A binder at this site on the small subunit of bacterial nitrite reductase (NAD(P)H) faced a mixed surface, made largely of loops, in which acidic and basic side chains lay among nonpolar groups and exposed backbone. Covering such a surface means shielding its hydrocarbon from water while leaving its charges and hydrogen-bonding groups either paired or solvated. The binder was a nanobody. All structures were generated by modelling, and all effects on binding were predicted from them rather than measured.

Target sequence: MSALPVSPASTGWRAVCTRADLVAGSGVVALVDGQQIALFYLPDSPGQAVYALANKDPQSGANVIGRGIVGHLGGELVVASPMYKQHFRLRDGQCVEDATQVLRTWPARLQGDAVDILMD

Starting nanobody: QLQLVESGGGLVQPGGSLRLSCEASGFISSIHRTYWYRQAPGKQRELVAFITRRGNTNYADSVKGRFTISRDNAKNTVYLQMNSLRPEDTAIYYCVTDVPIGQGLRRYWGKGTPVTVSS

Folding the sequences together gives this model.
Amino acid sequence: MSALPVSPASTGWRAVCTRADLVAGSGVVALVDGQQIALFYLPDSPGQAVYALANKDPQSGANVIGRGIVGHLGGELVVASPMYKQHFRLRDGQCVEDATQVLRTWPARLQGDAVDILMD
Amino acid sequence: QLQLVESGGGLVQPGGSLRLSCEASGFISSIHRTYWYRQAPGKQRELVAFITRRGNTNYADSVKGRFTISRDNAKNTVYLQMNSLRPEDTAIYYCVTDVPIGQGLRRYWGKGTPVTVSS
């Protein structure tokens, strides 16, 4: 038995904005299927230029991660949450201060002018 | 509480293969994703692969085509098949599981299983 086909965009890579929407060195927030996703654009970073993390701070419940300051801690790119100043790794969402806390992440990429995330 | 037990690590020659297992036990209500992370001495911990609840997989570029993540739901076990192993794959490999709690996630870490690739 097969269910109705799910759109490739809803089960795979989905364009959520364009390069022009991004701000170098900073986060912007996209609303995707009712979820706020913070997109960080670091074009000068070795390796990955775009990171996608949940905008909701897991401690406070406030949608503020995209307004956090990006920096380095222990050789890793991190964002500092404005509310509690916890640091989350951009690469994997791991809270530096509390191993049990994590921000949801999505794989993110630049495809031409599109900014894509891989939806679960 | 969720408990994660890794197994299958060891010493292997370059070009060899290993299969890691991560068995989940304890209170298991739902799982968002299960990951394999690795950490070499003096290096940052890095994501290797993950599998979602629906079975979608993702791989770090460094392991694509060589490693395969899979799941056996009957055994509550996630596997990492590692082929064509290289000295650069030497690390402690951790099983990691994110579990929904309220509107967020809680991350559980296994204790790790060491893998050494050398001649």
């Amino acid at each position: 038995m097969s269910a109705l086909p799910v759109s490739p965009a809803s089960t795979g890579w989905r364009a959520v904005c364009t390069r022009a929407d991004l701000v170098a060195g900073s986060g912007v927030v996209a609303l995707v299927d009712g979820q706020q996703i913070a997109l960080f654009y670091l074009p000068d970073s070795p390796g990955q230029a775009v990171y996608a993390l949940a905008n909701k701070d897991p401690q406070s419940g406030a949608n503020v991660i995209g307004r956090g300051i990006v920096g380095h801690l222990g050789g890793e790119l991190v964002v500092a949450s404005p509310m509690y100043k916890q640091h989350f790794r951009l690469r994997d969402g791991q809270c530096v201060e509390d191993a049990t806390q994590v921000l949801r992440t999505w794989p993110a990429r630049l495809q031409g002018d599109a900014v894509d995330i891989l939806m679960d | 509480q969720l408990q994660l037990v890794e197994s299958g690590g060891g010493l292997v020659q370059p070009g060899g293969s290993l299969r890691l297992s991560c068995e989940a036990s304890g209170f298991i209500s739902s799982i968002h994703r299960t990951y394999w992370y690795r950490q070499a001495p003096g290096k940052q911990r890095e994501l290797v692969a993950f599998i979602t609840r629906r079975g979608n997989t993702n791989y770090a570029d460094s392991v694509k085509g060589r490693f395969t993540i899979s799941r056996d739901n009957a055994k509550n076990t996630v596997y990492l098949q590692m082929n064509s192993l290289r000295p650069e794959d030497t690390a402690i490999y951790y099983c990691v599981t994110d579990v929904p709690i309220g509107q967020g996630l809680r991350r559980y870490w296994g204790k790790g299983t060491p893998v050494t690739v050398s001649s």

Each variant was made from, and compared with, the best design so far, called the template. Numbering is sequential along each chain and follows no antibody scheme. All changes were in the binder.

## Variant 1: Thr52Ser/Gln103Phe

Thr52 in CDR2 rested against target Asp120, and Gln103 in CDR3 hydrogen-bonded to target Lys56. Changing them to serine and phenylalanine was computed to be favorable, and the variant became the template. Ser52 kept the Asp120 contact, while Phe103 lay across target Lys56, Pro58, Ser60 and Gly61. Among several shifts elsewhere, binder Leu105 gained a backbone hydrogen bond with target Val102, and framework contacts with target Gly74 and Asp92 were lost. An aromatic ring plausibly suited this loop of proline and small residues, but neither change was tested alone.

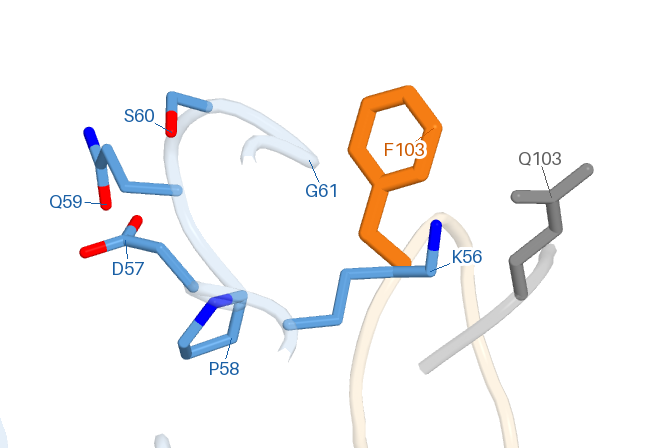
Gln103Phe beside target residues Lys56 to Gly61, with the old side chain in gray, the new one in orange and the target in blue. Only one of the repeated predictions is pictured each time, with dashes for its possible hydrogen bonds; the discussion ignores those that don't recur across predictions.

## Variant 2: Arg33Ser/Thr57Val

Arg33 in CDR1 formed a salt bridge with target Asp120 and a hydrogen bond to the backbone of target Thr105, whereas Thr57 in CDR2 only grazed target Leu118. The pair of changes was computed to be strongly unfavorable. The nanobody could no longer be placed reliably on the target. Loss of the arginine seemed the likelier cause, although this variant could not separate the two.

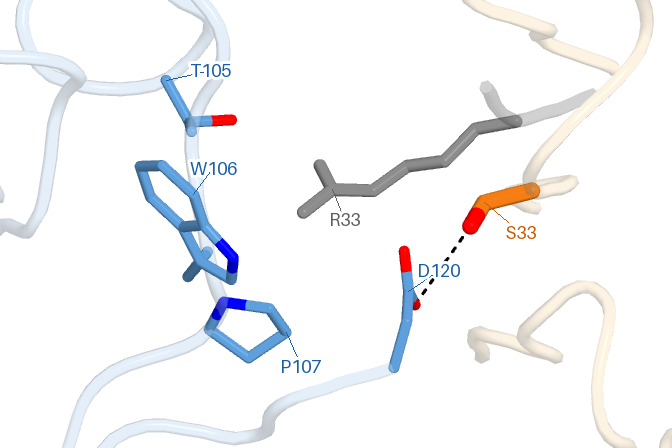
Arg33Ser with target Thr105, Trp106, Pro107 and Asp120.

## Variant 3: Arg33Ser

Here serine replaced Arg33, the link to target Thr105 and Asp120, while Thr57 stayed in place. The computed effect was again strongly unfavorable, with no dependable binding orientation. This change was thus sufficient alone, probably because serine has neither the charge to pair with the aspartate nor the length to reach both partners.

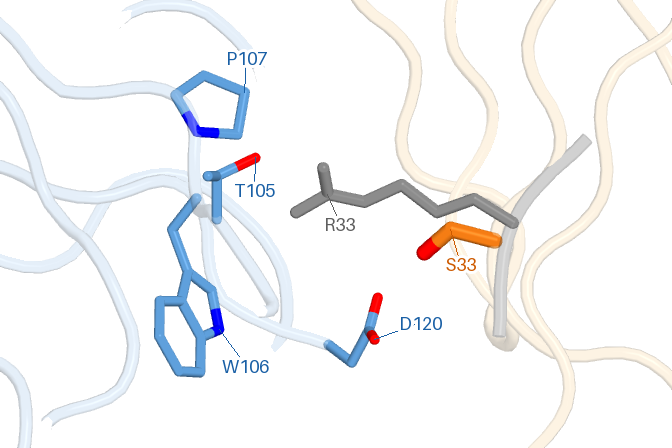
The single change Arg33Ser, near target Thr105 to Pro107 and Asp120.

## Variant 4: His32Asn

His32 in CDR1 made only a glancing contact with target Arg104. Asparagine here was computed to be strongly favorable and was carried forward. Asn32 touched Arg104 just as lightly. In CDR2, binder Asn56 exchanged a hydrogen bond to the backbone of target Met119 for contact with target Asp120, against which binder Arg54 ceased to pack. These small rearrangements did not explain the size of the gain.

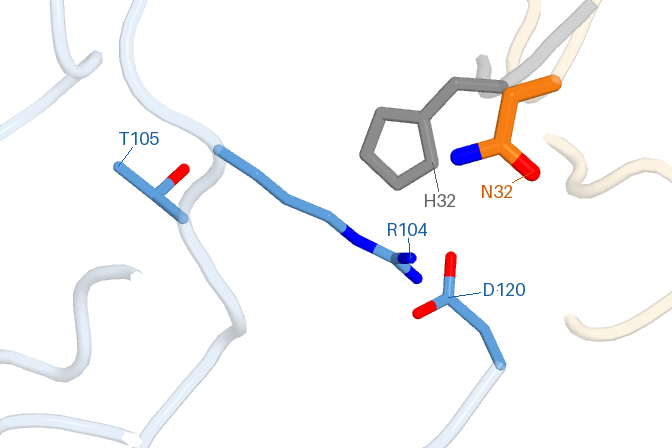
His32Asn with target Arg104, Thr105 and Asp120.

## Variant 5: Arg107Gly

Arg107 in CDR3 hydrogen-bonded to the backbone of target Asp92 and lay against target Val102. Its replacement by glycine was computed to be highly unfavorable, and no reliable complex emerged. Removing the side chain presumably sacrificed the Val102 contact, and the backbone freedom of glycine may also have loosened the loop.

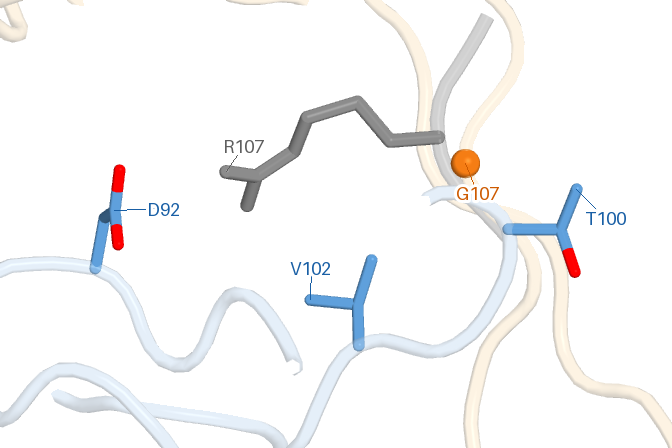
Arg107Gly with target Asp92, Thr100 and Val102.

## Variant 6: Asn56Val

Asn56 in CDR2 sat against target Asp120. The change to valine was computed to be strongly favorable, giving a new template. Val56 contacted target Thr11 and Leu118 as well as Asp120, and binder Arg54 gained a hydrogen bond to the Asp120 backbone. A compact nonpolar side chain probably matched the leucine and the threonine methyl group better than an amide, which is costly to remove from water.

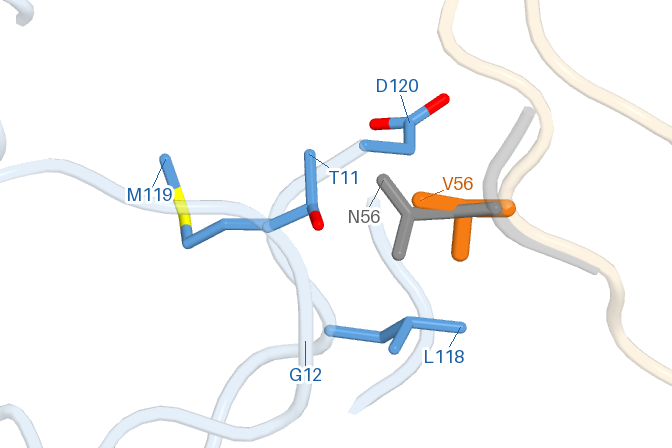
Asn56Val with target Thr11, Gly12 and Leu118 to Asp120.

## Variant 7: Asn58Leu/Arg107Ile

Asn58 in CDR2 touched target Pro107 and Leu118, while binder Arg107 engaged target Asp92 and Val102. Together, the two nonpolar replacements were computed to be strongly unfavorable, leaving the binding orientation uncertain. Isoleucine may have fitted the partly polar surroundings of binder position 107 poorly, but either change could have been responsible.

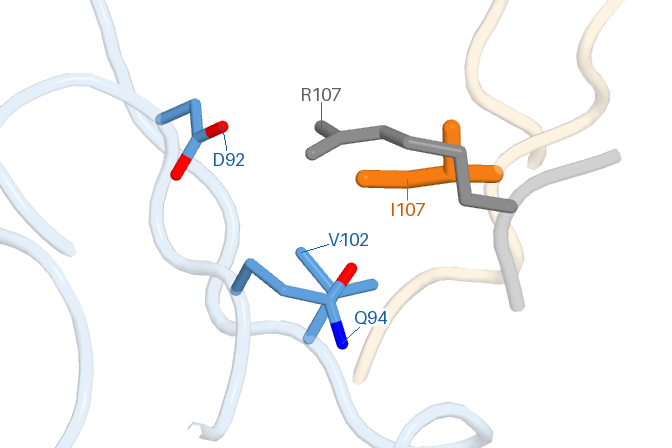
Arg107Ile with target Asp92, Gln94 and Val102.

## Variant 8: Arg33Lys/Ser52Asn

Binder Arg33 bridged target Thr105 and Asp120, close to the like charge of target Arg104, and binder Ser52 also touched Asp120. A strongly unfavorable effect was computed for this combination. Yet Lys33 kept both the hydrogen bond and the salt bridge, and Asn52 still met Asp120. Binder Val56 lost target Thr11, while binder Arg107 gained a backbone hydrogen bond with target Thr100. The contacts offered no clear explanation, and neither change could be singled out.

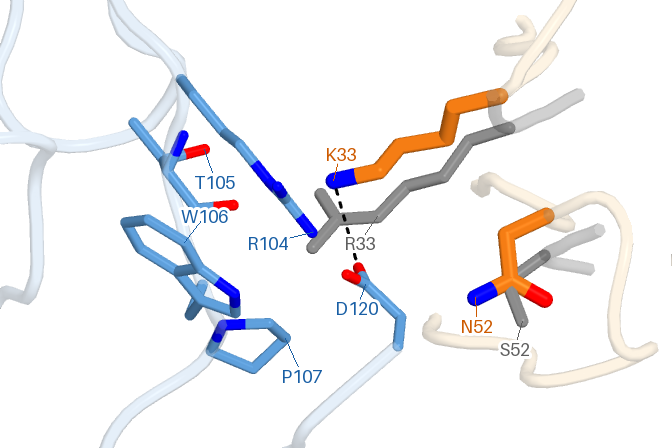
Arg33Lys/Ser52Asn with target Arg104 to Pro107 and Asp120.

## Variant 9: Ser52Asp/Leu105Val

Ser52 adjoined target Asp120. Leu105 in CDR3 paired its backbone with that of target Val102 and packed against Val102 and target Arg104. The double change was computed to be very unfavorable. The nanobody adopted a different orientation, in which Asp52 only brushed target Pro107 and Leu118, and Val105 kept its neighbors but lacked the backbone bond. Repulsion between Asp52 and target Asp120 was a plausible cause, though the shorter valine may have contributed.

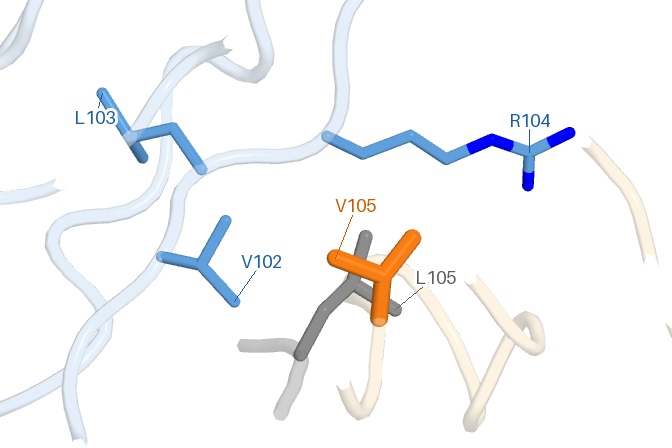
Leu105Val with target Val102, Leu103 and Arg104.

## Variant 10: Arg107Asn

Asparagine took the place of binder Arg107, which contacted target Val102 and the backbone of target Asp92. The change was computed to be roughly neutral, and the template was retained. Asn107 preserved the Val102 contact without the hydrogen bond. This suggested that neither that bond nor the positive charge was essential.

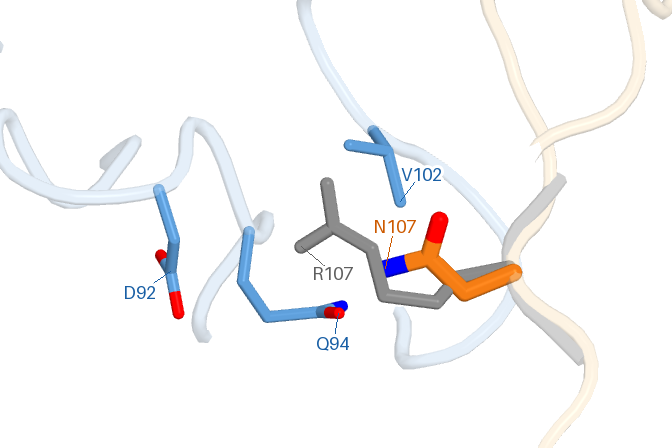
Arg107Asn with target Asp92, Gln94 and Val102.

## Variant 11: Phe50Pro

Phe50 in CDR2 lay against target Pro107. Proline at this binder position was computed to be strongly unfavorable and made no lasting contact with the target. Aromatic faces pack well on proline rings, so losing that pairing probably mattered. Proline, which lacks a backbone NH, may also have distorted the binder's local structure.

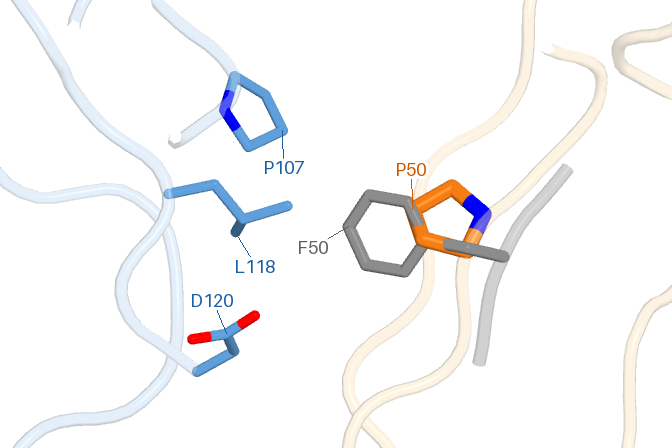
Phe50Pro with target Pro107, Leu118 and Asp120.

## Variant 12: Val56Arg

Val56 nestled among target Thr11, Leu118 and Asp120. For arginine, the computed outcome was strongly unfavorable. Arg56 reached target Thr11, Gly12 and Asp120 but left Leu118 and formed no salt bridge, and binder Arg54 lost its contact with Thr11. The long, charged side chain apparently gave up a close nonpolar fit without a compensating ion pair.

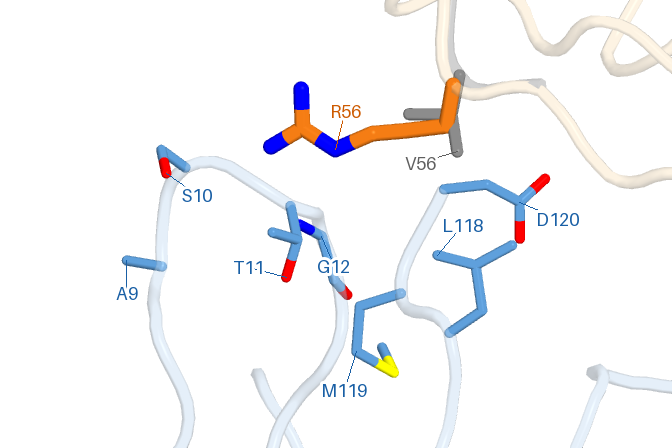
Val56Arg with target Ala9 to Gly12 and Leu118 to Asp120.

## Variant 13: Ile28Thr

Ile28 in CDR1 had no persistent contact with the target. Threonine was computed to make little difference and was not adopted. It too stayed clear of the target, consistent with a position outside the interface.

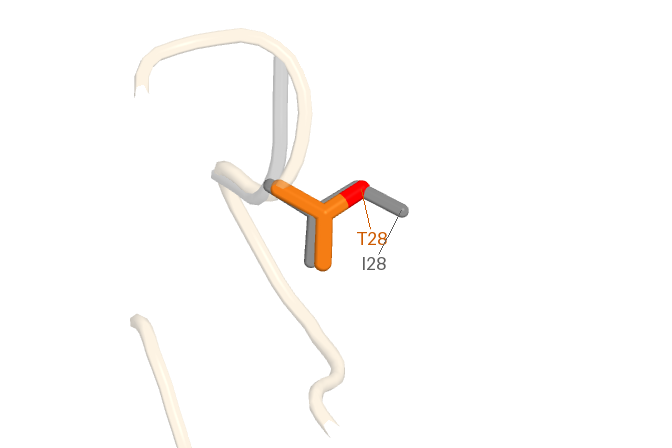
Ile28Thr, with no target residue near enough to be drawn.

## Variant 14: Val56Leu

Leucine replaced Val56, the neighbor of target Thr11, Leu118 and Asp120. This was computed to be unfavorable, though less so than arginine. Leu56 touched the same residues, but binder Asn58 lost contact with target Pro107. Nonpolar character alone therefore seemed insufficient, and the larger side chain may have disturbed the adjacent packing.

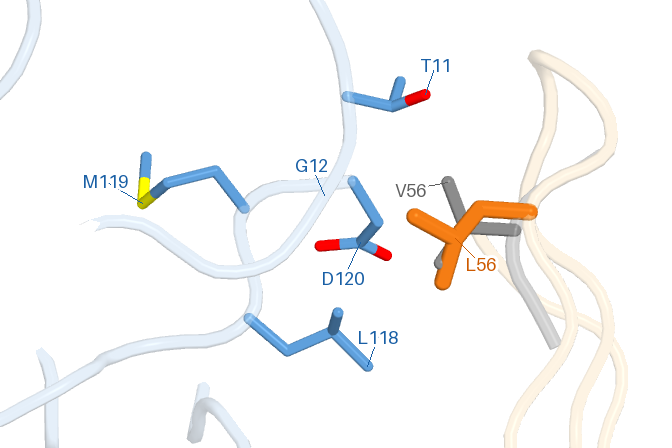
Val56Leu with target Thr11, Gly12 and Leu118 to Asp120.

## Variant 15: Arg107Asp

Binder Arg107, which spanned target Asp92 and Val102, was changed to aspartate. The result was computed to be strongly unfavorable, and the complex could not be modelled with confidence. Because the similarly sized asparagine had been tolerated, the likely problem was a negative charge near target Asp92.

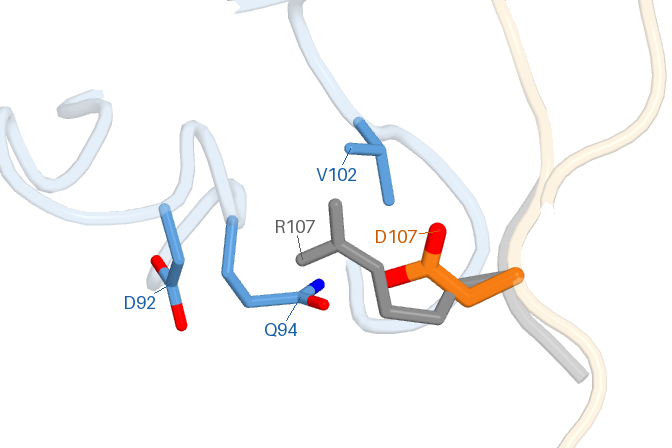
Arg107Asp laid onto the template's pose, with target Asp92, Gln94 and Val102.

## Variant 16: Asn32Ser

Asn32 lay at the edge of contact with target Arg104. Serine was computed to be about equivalent, so asparagine stayed. Ser32 had no steady target partner, suggesting that the earlier gain here came from replacing histidine with something smaller rather than from a specific asparagine interaction.

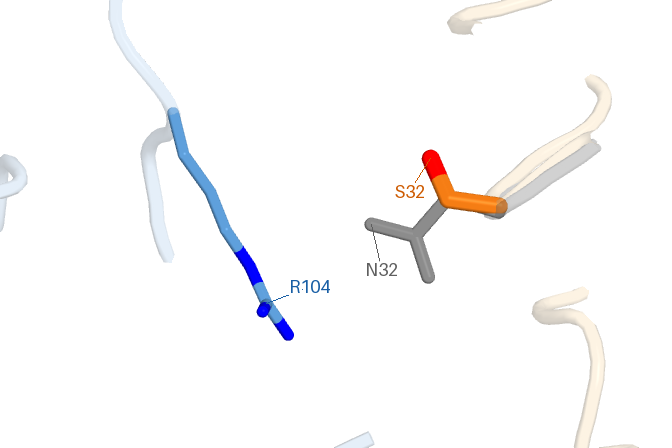
Asn32Ser beside target Arg104.

## Variant 17: Arg33Asn/Arg107Ile

Binder Arg33 held target Thr105 and Asp120, and binder Arg107 met target Asp92 and Val102. Replacing both was computed to be highly unfavorable and yielded no trustworthy placement. The result was consistent with a need for Arg33, but Arg107Ile was never tested alone, so their shares remained unknown.

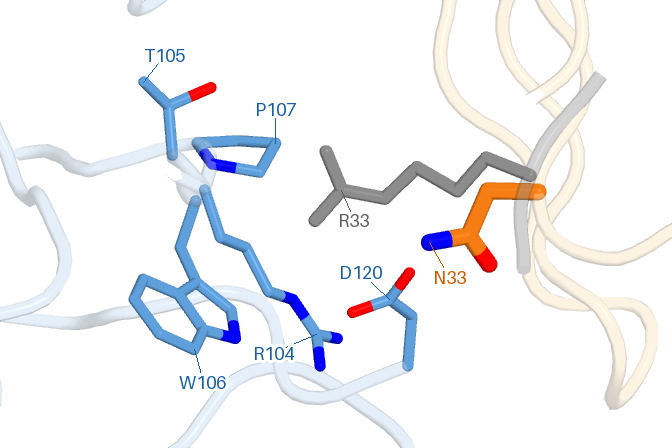
Arg33Asn laid onto the template's pose, with target Arg104 to Pro107 and Asp120.

## Variant 18: Leu105Lys

Leu105 lay against target Val102 and Arg104, with a backbone hydrogen bond to the former. Lysine here was computed to be strongly unfavorable, and no well-defined binding mode remained. It probably brought a positive charge too close to Arg104 while providing a poorer nonpolar partner for Val102.

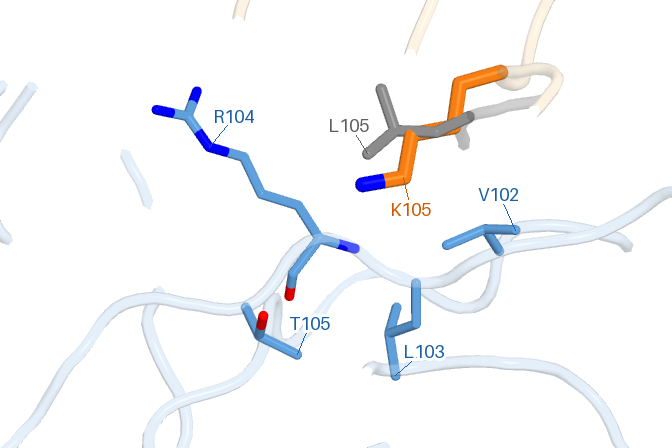
Leu105Lys laid onto the template's pose, with target Val102 to Thr105.

## Variant 19: Leu105Ile

The same leucine, next to target Val102 and Arg104, was changed to its isomer. The computed effect was essentially neutral, and the template was kept. Ile105 retained both the backbone bond and the packing with Val102, although it no longer touched Arg104. The Val102 interactions thus appeared to be the more important ones.

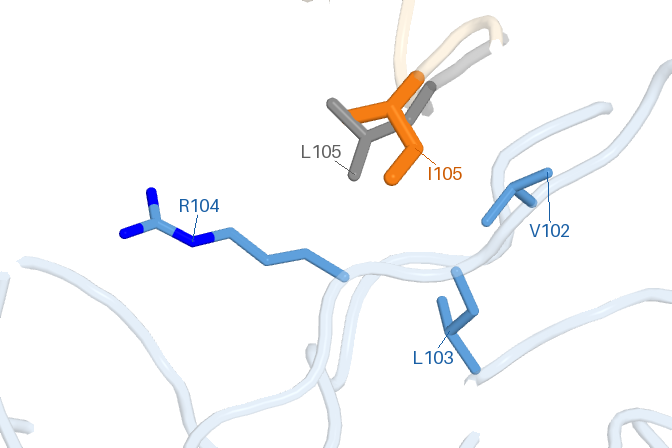
Leu105Ile with target Val102, Leu103 and Arg104.

## The final design and the preferences of the site

The best design was variant 6, which carried His32Asn/Thr52Ser/Asn56Val/Gln103Phe. It was computed to be far more favorable than the starting nanobody, and its interface was modelled with confidence.

Final nanobody: QLQLVESGGGLVQPGGSLRLSCEASGFISSINRTYWYRQAPGKQRELVAFISRRGVTNYADSVKGRFTISRDNAKNTVYLQMNSLRPEDTAIYYCVTDVPIGFGLRRYWGKGTPVTVSS

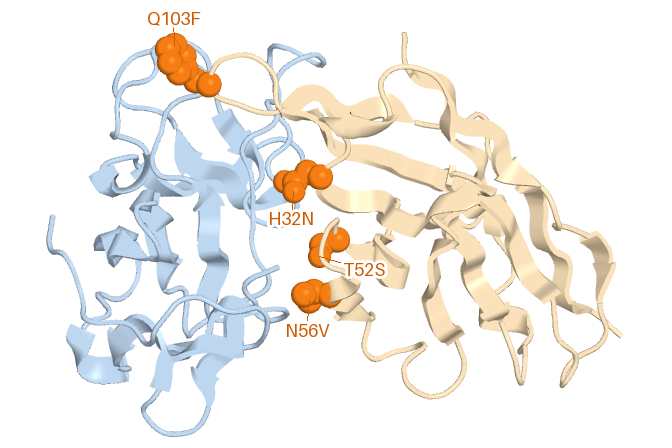
The whole final complex, with the target in pale blue, the binder in pale orange and the side chains that differ from the start as orange spheres.

The predictions favored a binder with arginine at position 33, pairing with target Asp120 and the Thr105 backbone. In CDR2 they favored phenylalanine at 50 against target Pro107 and a compact nonpolar valine at 56 against target Thr11 and Leu118, with binder Arg54 and Asn58 making neighboring contacts. In CDR3, leucine or isoleucine at 105 packed against target Val102 and paired with its backbone, and either arginine or asparagine served at 107. Phe103, over the target loop from Lys56 to Gly61, and Ser52 were favored as a pair. Position 32 did better with a small polar residue than with histidine, for reasons the contacts left open.

The predictions disfavored serine at binder position 33, proline at 50, larger side chains at 56, lysine at 105 near target Arg104, and glycine or aspartate at 107. Lys33, Asn52, Asp52, Leu58, Val105 and Ile107 in the binder appeared only in unfavorable pairs, so the case against each was less certain.